Designing a minibinder for methyltransferase type 11

The target is methyltransferase type 11: MKVRESGMPDRGMWEKFFDPCKIIIQMGLDSQVRDVVEVGCGYGTFTISVAKVISGQIHAYDIDEEMIHITQAEAEKAKLNNVNAVLRDIIADGTGLPDESVDYVMLFNILHLETPELLLKEANRILRSGGKLGIIHWNYDPSTPRGPSMEIRPKPKACIRWAEQVGFHSPKRYDLKPYHYGIVLTK

The starting minibinder is: MKLSPEDEKKFARLFREFMREGRKIVANPELTNEELAKEAAKAYKKYAKEFKKNGLKDALPFFRRRIYLSAVGEQIFLSDKQMRKLD

Modelled complex:
Amino acid sequence: MKVRESGMPDRGMWEKFFDPCKIIIQMGLDSQVRDVVEVGCGYGTFTISVAKVISGQIHAYDIDEEMIHITQAEAEKAKLNNVNAVLRDIIADGTGLPDESVDYVMLFNILHLETPELLLKEANRILRSGGKLGIIHWNYDPSTPRGPSMEIRPKPKACIRWAEQVGFHSPKRYDLKPYHYGIVLTK
Amino acid sequence: MKLSPEDEKKFARLFREFMREGRKIVANPELTNEELAKEAAKAYKKYAKEFKKNGLKDALPFFRRRIYLSAVGEQIFLSDKQMRKLD
């Protein structure tokens, strides 16, 4: 299930755009965080880095079966036993997790939806009081080497506004050089 | 929306095929963002036709939503408005 079989670029190409180990530390993921949800785990780039530093489990959701298989394989290769990769449409079916059951929800590169409120409400529901929401997106900058069309790129203020409308507060912004921004909010 | 078990299998197959094509588009390092968007629009239009041929016209809104939710989808982003124009 590697890049060459699926036509996907290898991990080295994607790391031109991300430093996952550095990013997750900046976003507040460390050994004080127990349980984490990741929405849209993709190739497991953040999934593996997060699993190595948290004290609980990461529930890594994706609707693409291939991404789930790749993420599981990367977790096995890294000898991690705290990655739960889940094939699920969480807009349609929710996460399946109880209210107030996790400490951190990662909405990385996923809030460019027409209705971001649905993901934000589910994130709010499953977070414990005092839990954190992490948001990452490509900068609102047409010169980035990749990213969605400018028509659908959210700006940091819009992401904050959407999150506050569902009850999150205390936003902290981060410059995730070279091409991204991060926001951490509290439940 | 509730699909019959047979229609769910058709939906899942077509979605998987679209995502396989989308992953190939994203993986091509020689494409600019404009070229990626054009290839993604072409792929979407192709599969929107396949949905209709398979009696899944009413499922197109759910197909578009699933594209948004995929990690691959972030690389070939089409707005719901853009995709609806290609239906």
């Amino acid at each position: 299930m590697k890049v060459r079989e699926s036509g996907m670029p290898d991990r080295g190409m994607w790391e031109k755009f991300f430093d996952p180990c550095k990013i997750i530390i900046q976003m507040g993921l460390d050994s004080q965080v127990r349980d984490v949800v990741e929405v849209g785990c993709g190739y497991g780039t953040f999934t593996i880095s997060v699993a190595k530093v948290i004290s609980g489990q990461i529930h890594a959701y994706d609707i693409d079966e291939e991404m789930i298989h790749i993420t599981q394989a990367e977790a096995e290769k890294a000898k991690l036993n705290n990655v739960n990769a889940v094939l699920r449409d969480i807009i349609a079916d929710g996460t399946g997790l109880p209210d107030e059951s996790v400490d951190y929800v990662m909405l990385f590169n996923i809030l460019h939806l027409e209705t971001p409120e649905l993901l934000l409400k589910e994130a709010n529901r499953i977070l414990r009081s005092g839990g954190k929401l992490g948001i990452i997106h490509w900068n609102y900058d047409p010169s980035t080497p990749r990213g969605p069309s400018m028509e659908i790129r959210p700006k940091p203020k819009a992401c904050i506004r959407w999150a506050e409308q569902v009850g999150f507060h205390s936003p902290k912004r981060y410059d995730l050089k070279p091409y991204h921004y991060g926001i951490v909010l509290t439940k | 929306m509730k699909l019959s078990p047979e229609d769910e299998k058709k939906f899942a197959r077509l979605f998987r095929e679209f995502m396989r094509e989308g992953r190939k588009i994203v993986a091509n390092p020689e494409l600019t963002n404009e070229e990626l968007a054009k290839e993604a629009a072409k792929a979407y239009k192709k599969y929107a036709k396949e949905f209709k041929k398979n009696g899944l016209k009413d499922a197109l809104p759910f197909f578009r939503r699933r594209i948004y939710l995929s990690a691959v989808g972030e690389q070939i982003f089409l707005s719901d408005k853009q995709m609806r124009k290609l239906d």

All structures and changes in binding described here are computed predictions, with nothing measured in the lab.

Binder Met19, in helix 1, rests against target Asp64, and binder Arg65, in helix 3, against target Ile91. Does a design with M19G and R65N hold the target more tightly? Seemingly not; its predicted grip loosens greatly, and it cannot be placed reliably on the target. Both mutations probably sacrifice packing, and glycine may also destabilize the helix. The starting design remains the template, the best so far, on which the next design is built.

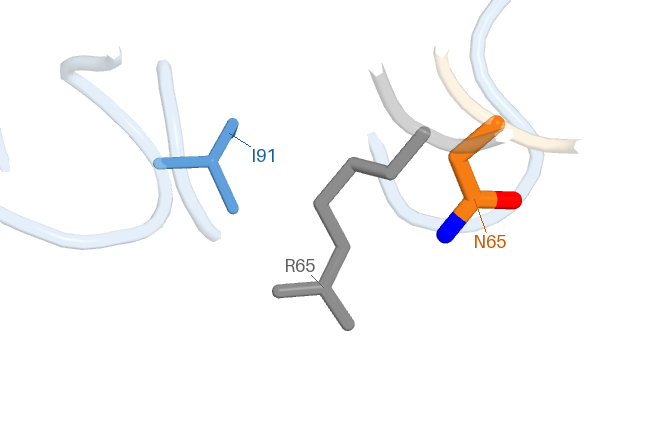
R65N is overlaid on the earlier pose near target Ile91, with the old side chain gray, the new one orange and the target's residues blue. The close-ups each come from a single predicted structure, whose polar contacts are dashed; the discussion ignores those that don't recur across predictions.

Binder Phe62, in helix 3, has no lasting target contact, while loop residue Phe77 lies against target Pro148. What would you expect from F62K and F77Q? Expect much stronger binding, probably. Lys62 stays out of contact, but Gln77 and binder Gln75 hydrogen bond to the backbone of target Gly147. This target loop may suit polar partners, though neither mutation can take sole credit. Both enter the template.

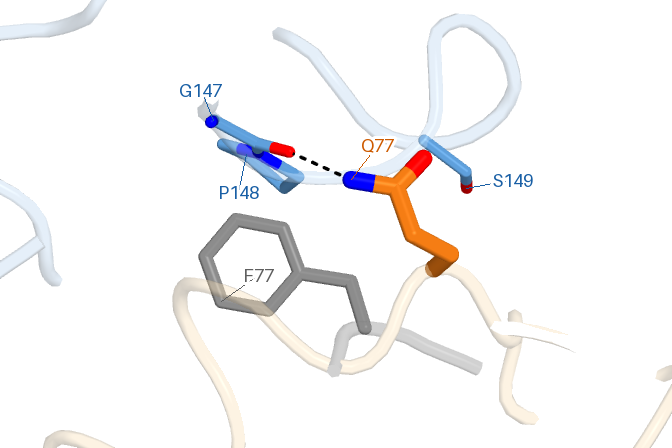
F77Q is shown by target Gly147, Pro148 and Ser149, with the old binder overlaid on the new pose.

Binder Asp80, in helix 5, sits close to another negative charge, target Glu114. Would you keep D80Q or drop it? Keep it; predicted binding improves. Gln80 settles against Glu114, and its neutral amide probably relieves the repulsion while staying polar. This design becomes the template.

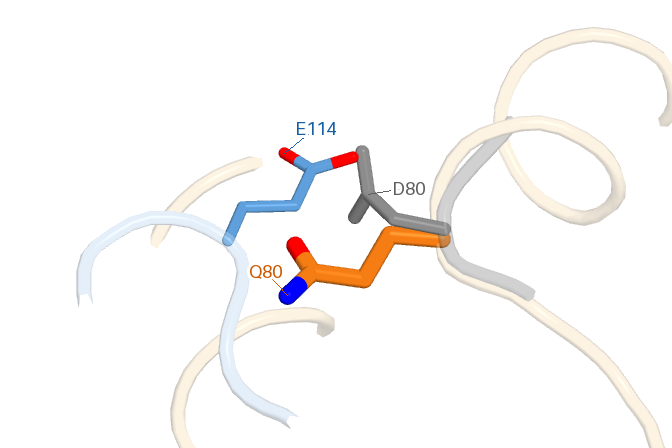
D80Q is shown beside target Glu114.

Binder Leu31, in a loop, only grazes target Arg146, as Gln82 in binder helix 5 does target Glu151. Do L31W and Q82K tighten the hold? Seemingly not; the modelled grip is far looser. Trp31 makes a backbone hydrogen bond with Arg146 and Lys82 a salt bridge with Glu151, but packing is lost at target Met8, Asp89 and Trp138. Those losses may outweigh the gains.

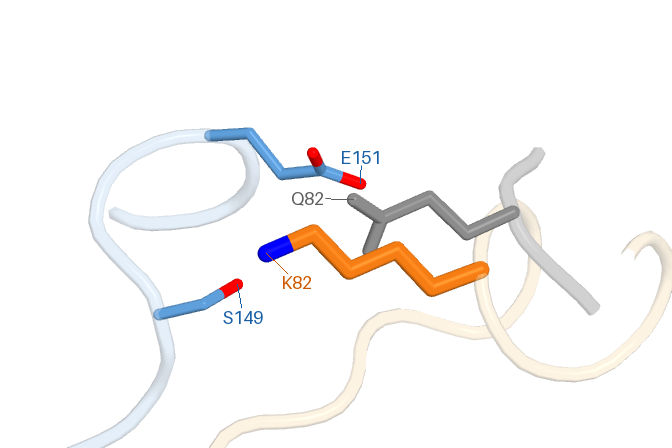
Q82K is shown with target Ser149 and Glu151.

In binder helix 1, Phe15 leans on target Ile63 and Arg16 forms a salt bridge with target Glu65. What should F15D and R16P do? Expect weaker binding, likely. Neither new residue keeps a steady hold on the target. Aspartate is a poor partner for a hydrophobic side chain, and proline may distort the helix as well as removing the charge pair.

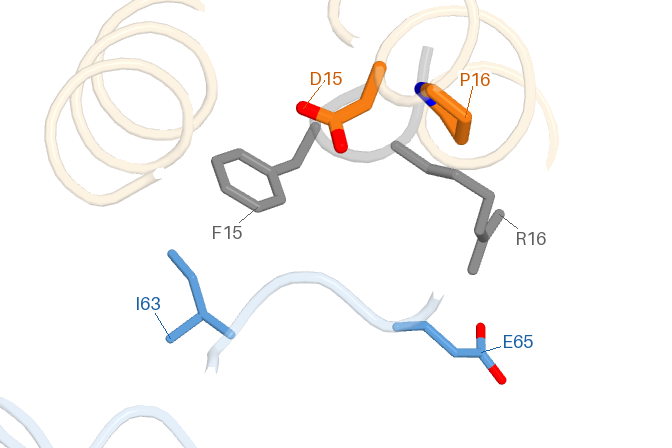
F15D and R16P are shown with target Ile63 and Glu65.

The template still has Phe15 against target Ile63 and Gln80 against target Glu114. Would you keep a design with F15L and Q80R? Drop it; predicted binding suffers badly. Leu15 scarcely reaches Ile63, and Arg80 touches Glu114 without forming a salt bridge. Leucine may be too small here, though either mutation could account for the drop.

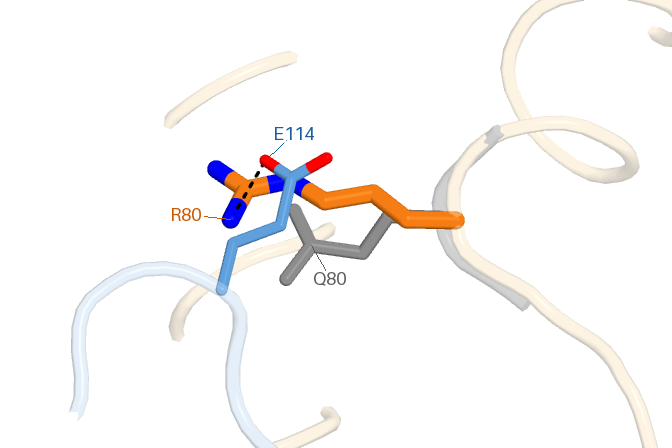
Q80R is shown beside target Glu114.

Binder Ala12, in helix 1, makes no consistent target contact. Does the A12R design hold on more tightly? Seemingly not; its predicted grip stays similar. Arg12 forms a salt bridge with target Glu65, which may add little because binder Arg16 already pairs with that residue. The template keeps alanine.

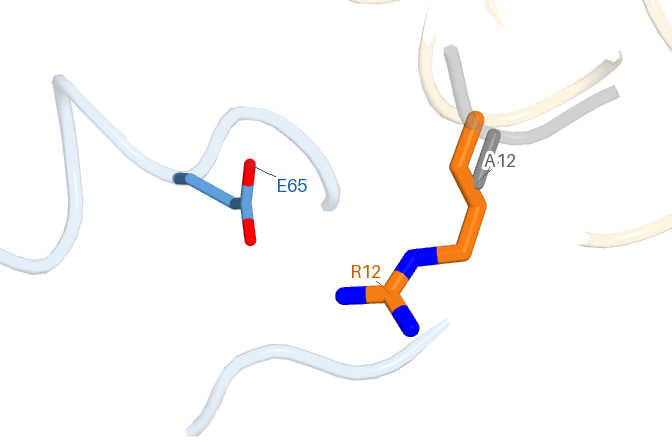
A12R is shown beside target Glu65.

Binder Tyr68, in helix 3, touches target His112 and Ile152. Binder Glu74, in helix 4, lies against target Asn109, His112 and Trp138, hydrogen bonding to the last. What would you expect from Y68I and E74Y? Weaker binding is the likely result. Ile68 touches target His112 and Leu113, while Tyr74 reaches target His137 and Pro148 and moves its hydrogen bond to His137. Packing is lost at target Met8 and Ile63, so the bulkier residue may nudge the binder out of place.

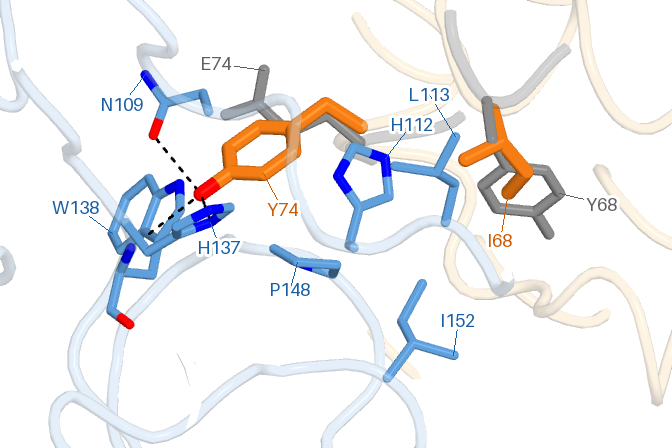
Y68I and E74Y are shown among target residues including His112, Leu113, His137 and Trp138.

Binder Arg16 pairs with target Glu65, while Arg23, on the same helix, pairs with target Asp64 and touches target Met8 and Glu66. Are R16M and R23K worth keeping? Drop them; modelled binding falls sharply. Lys23 forms salt bridges with both Asp64 and Glu66, but Met16 loses touch with the target. The missing Glu65 pair is a plausible cause, though the two mutations are not tested apart.

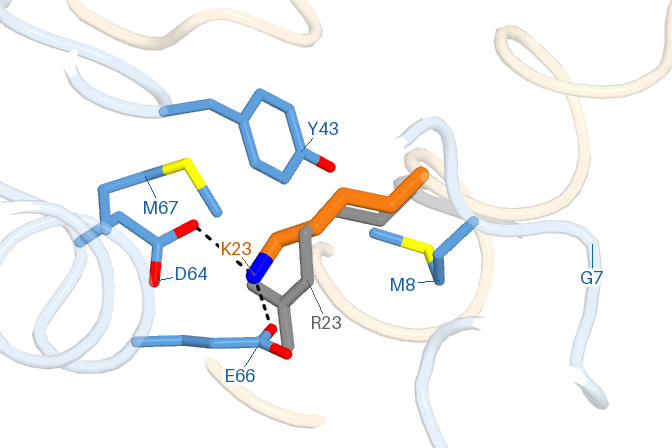
R23K is shown with target residues including Met8, Asp64, Glu66 and Met67.

Binder Ala27, ending helix 1, nestles against target Met8 and Pro9, and binder Gln77 hydrogen bonds to the backbone of target Gly147. Do A27L and Q77M give a firmer hold? Seemingly not; the computed grip loosens. Leu27 touches target Pro9, Trp14 and Tyr43, and Met77 lies on target Pro148 and Ser149. This greasy contact may not repay the lost hydrogen bond, which fits the earlier result with phenylalanine at 77.

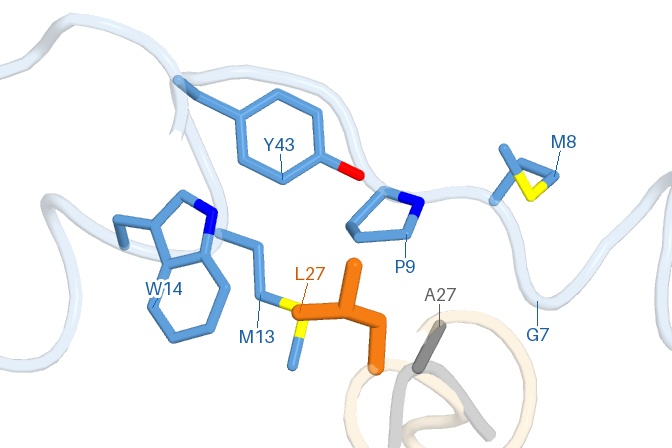
A27L is shown with target residues including Met8, Pro9, Trp14 and Tyr43.

Binder Pro29, in a loop, brushes target Arg146. Binder Arg66, in helix 3, touches target Ile63 and forms a salt bridge with target Asp89. What would P29M and R66N bring? Expect roughly unchanged binding. Met29 finds target Met13 and Phe17, while Asn66 keeps only the Ile63 contact. New hydrophobic packing may offset the lost salt bridge, and the template stays as it is.

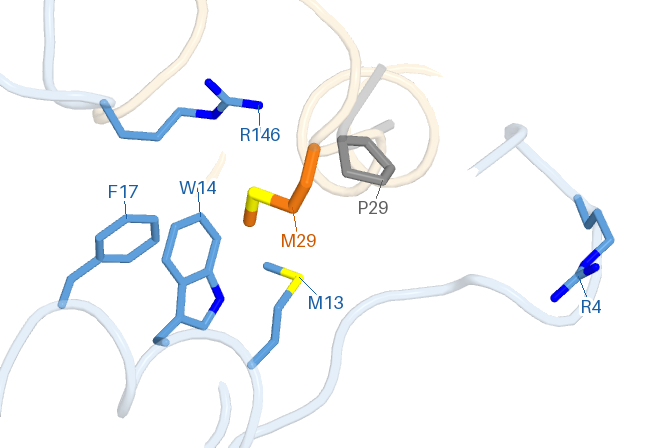
P29M is shown with target residues including Met13, Phe17 and Arg146.

Binder Tyr68 rests on target His112 and Ile152, while Ala71, in binder helix 4, has no regular target partner. Would you keep or drop Y68M with A71K? Keep them; predicted binding improves. Met68 packs against His112 and makes a backbone hydrogen bond with it, Lys71 reaches target Gly42, and binder Leu69 gains target Ile110. The two flexible side chains may fit this surface more closely, though their separate shares are unknown. Both join the template.

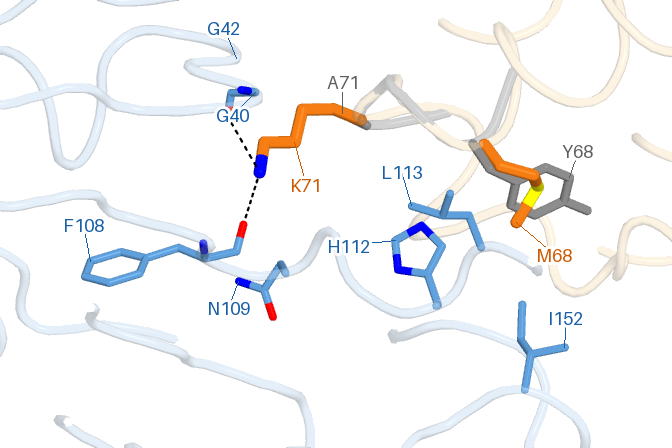
Y68M and A71K are shown among target residues including Gly42, His112 and Ile152.

In the new template, Leu31 makes a backbone hydrogen bond with target Arg146. Does L31E strengthen the hold? Seemingly not; the modelled grip is much the same. Glu31 keeps the bond, which probably depends little on the side chain. Leucine stays.

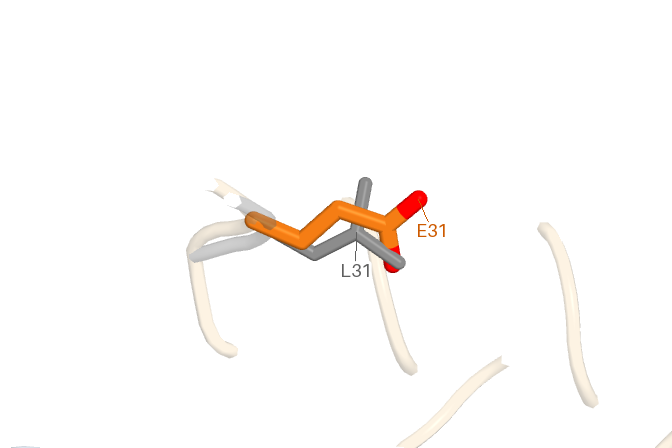
L31E is shown with no target residue near enough to draw.

Binder Phe15 lies on target Ile63, and Asn33, in binder helix 2, hydrogen bonds to the backbone of target Thr144. What would you expect of F15Y and N33S? Probably weaker binding. Tyr15 hardly meets Ile63, and Ser33 loses the bond and just skims target Pro145. The added hydroxyl may shift the ring, and serine may be too short.

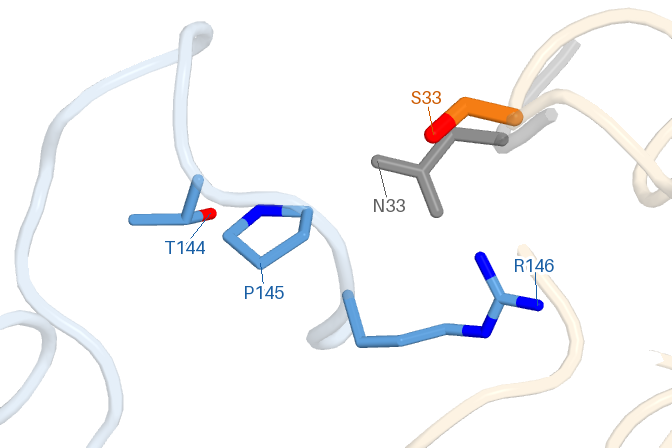
N33S is shown with target Thr144, Pro145 and Arg146.

Binder Ile25, in helix 1, has no sustained contact with the target. Would you keep I25A? Either way; predicted binding hardly shifts. Ala25 is likewise out of contact, which probably explains the tolerance. The template retains isoleucine.

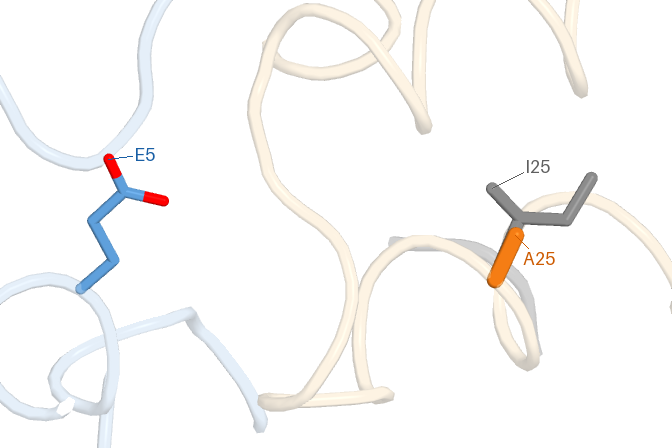
I25A is shown with target Glu5.

Binder Gln82 lightly touches target Ser149 and Glu151. Does the Q82E design cling more tightly? Seemingly not; its predicted grip stays similar. Glu82 brings a negative charge close to Glu151, but so loose a contact may leave water to screen the repulsion. The mutation is not carried forward.

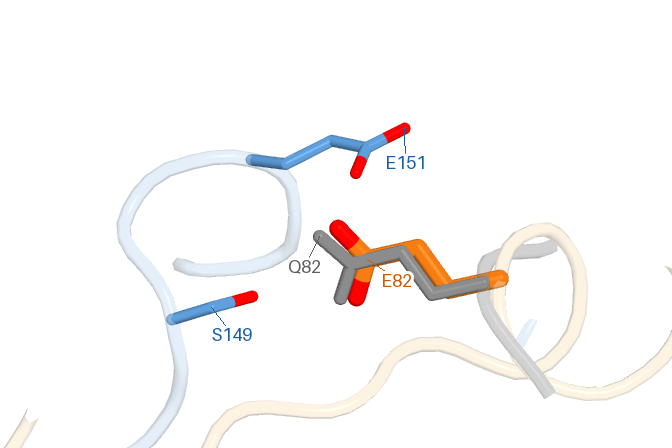
Q82E is shown with target Ser149 and Glu151.

Binder Arg23 forms a salt bridge with target Asp64 and touches target Glu66, while binder Met68 lies against target His112. What should follow from R23N and M68T? Expect weaker binding, likely. Asn23 hydrogen bonds to both acids, and Thr68 keeps the backbone bond with His112 but moves its packing to target Leu113. Hydrogen bonds to target Thr144 and Glu114 also disappear. The lost charge and the short, branched threonine may both contribute.

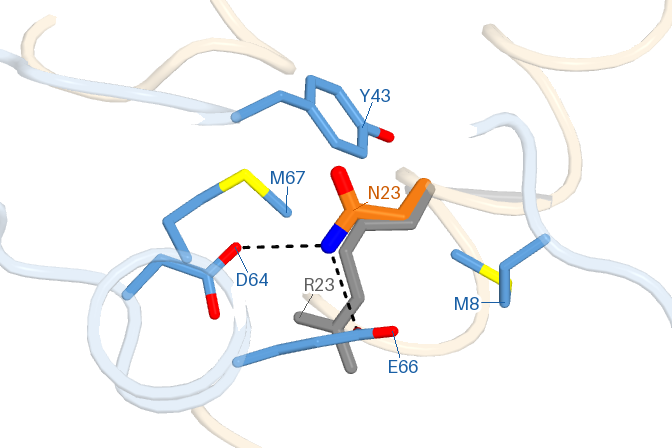
R23N is shown with target residues including Asp64 and Glu66.

The best design overall, predicted to bind far better than the start, carries F62K, Y68M, A71K, F77Q and D80Q: MKLSPEDEKKFARLFREFMREGRKIVANPELTNEELAKEAAKAYKKYAKEFKKNGLKDALPKFRRRIMLSKVGEQIQLSQKQMRKLD

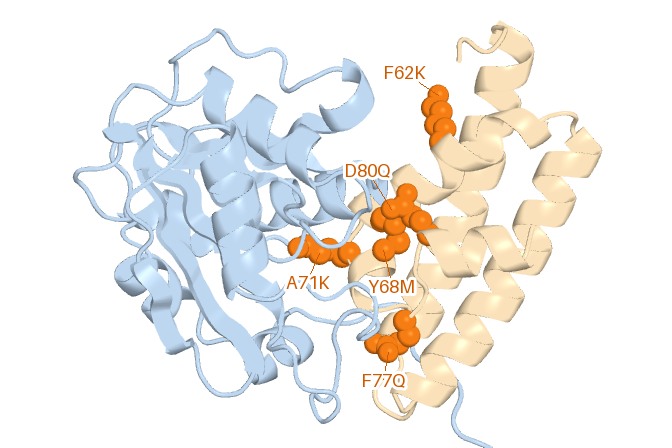
The final complex shows the target in pale blue and the binder in pale orange, with side chains that differ from the start as orange spheres.

What, then, does this target want? Allowing that most mutations come in pairs, the predictions favor hydrophobic packing from binder Phe15 on target Ile63, and from binder Leu69 among target Ile63, Ile91, Ile110 and Leu119. They favor binder Arg16 and Arg23 opposite target Glu65 and Asp64, with binder Met19 between them. Binder Arg65 and Arg66 both pair with target Asp89, although Arg66 appears replaceable in at least one setting.

Further along the binder, the predictions favor flexible Met68 and Lys71 near target His112 and Gly42, Glu74 bonding to target Trp138, and neutral glutamines at 77 and 80 for target Gly147 and Glu114. They disfavor designs with glycine at 19 or proline at 16, a replacement for Phe15, isoleucine or threonine at 68, a hydrophobic residue at 77, or a charge at 80. Binder positions 12, 25 and 82 each tolerate a single mutation without predicted gain, and an extra salt bridge is no guarantee of a better design.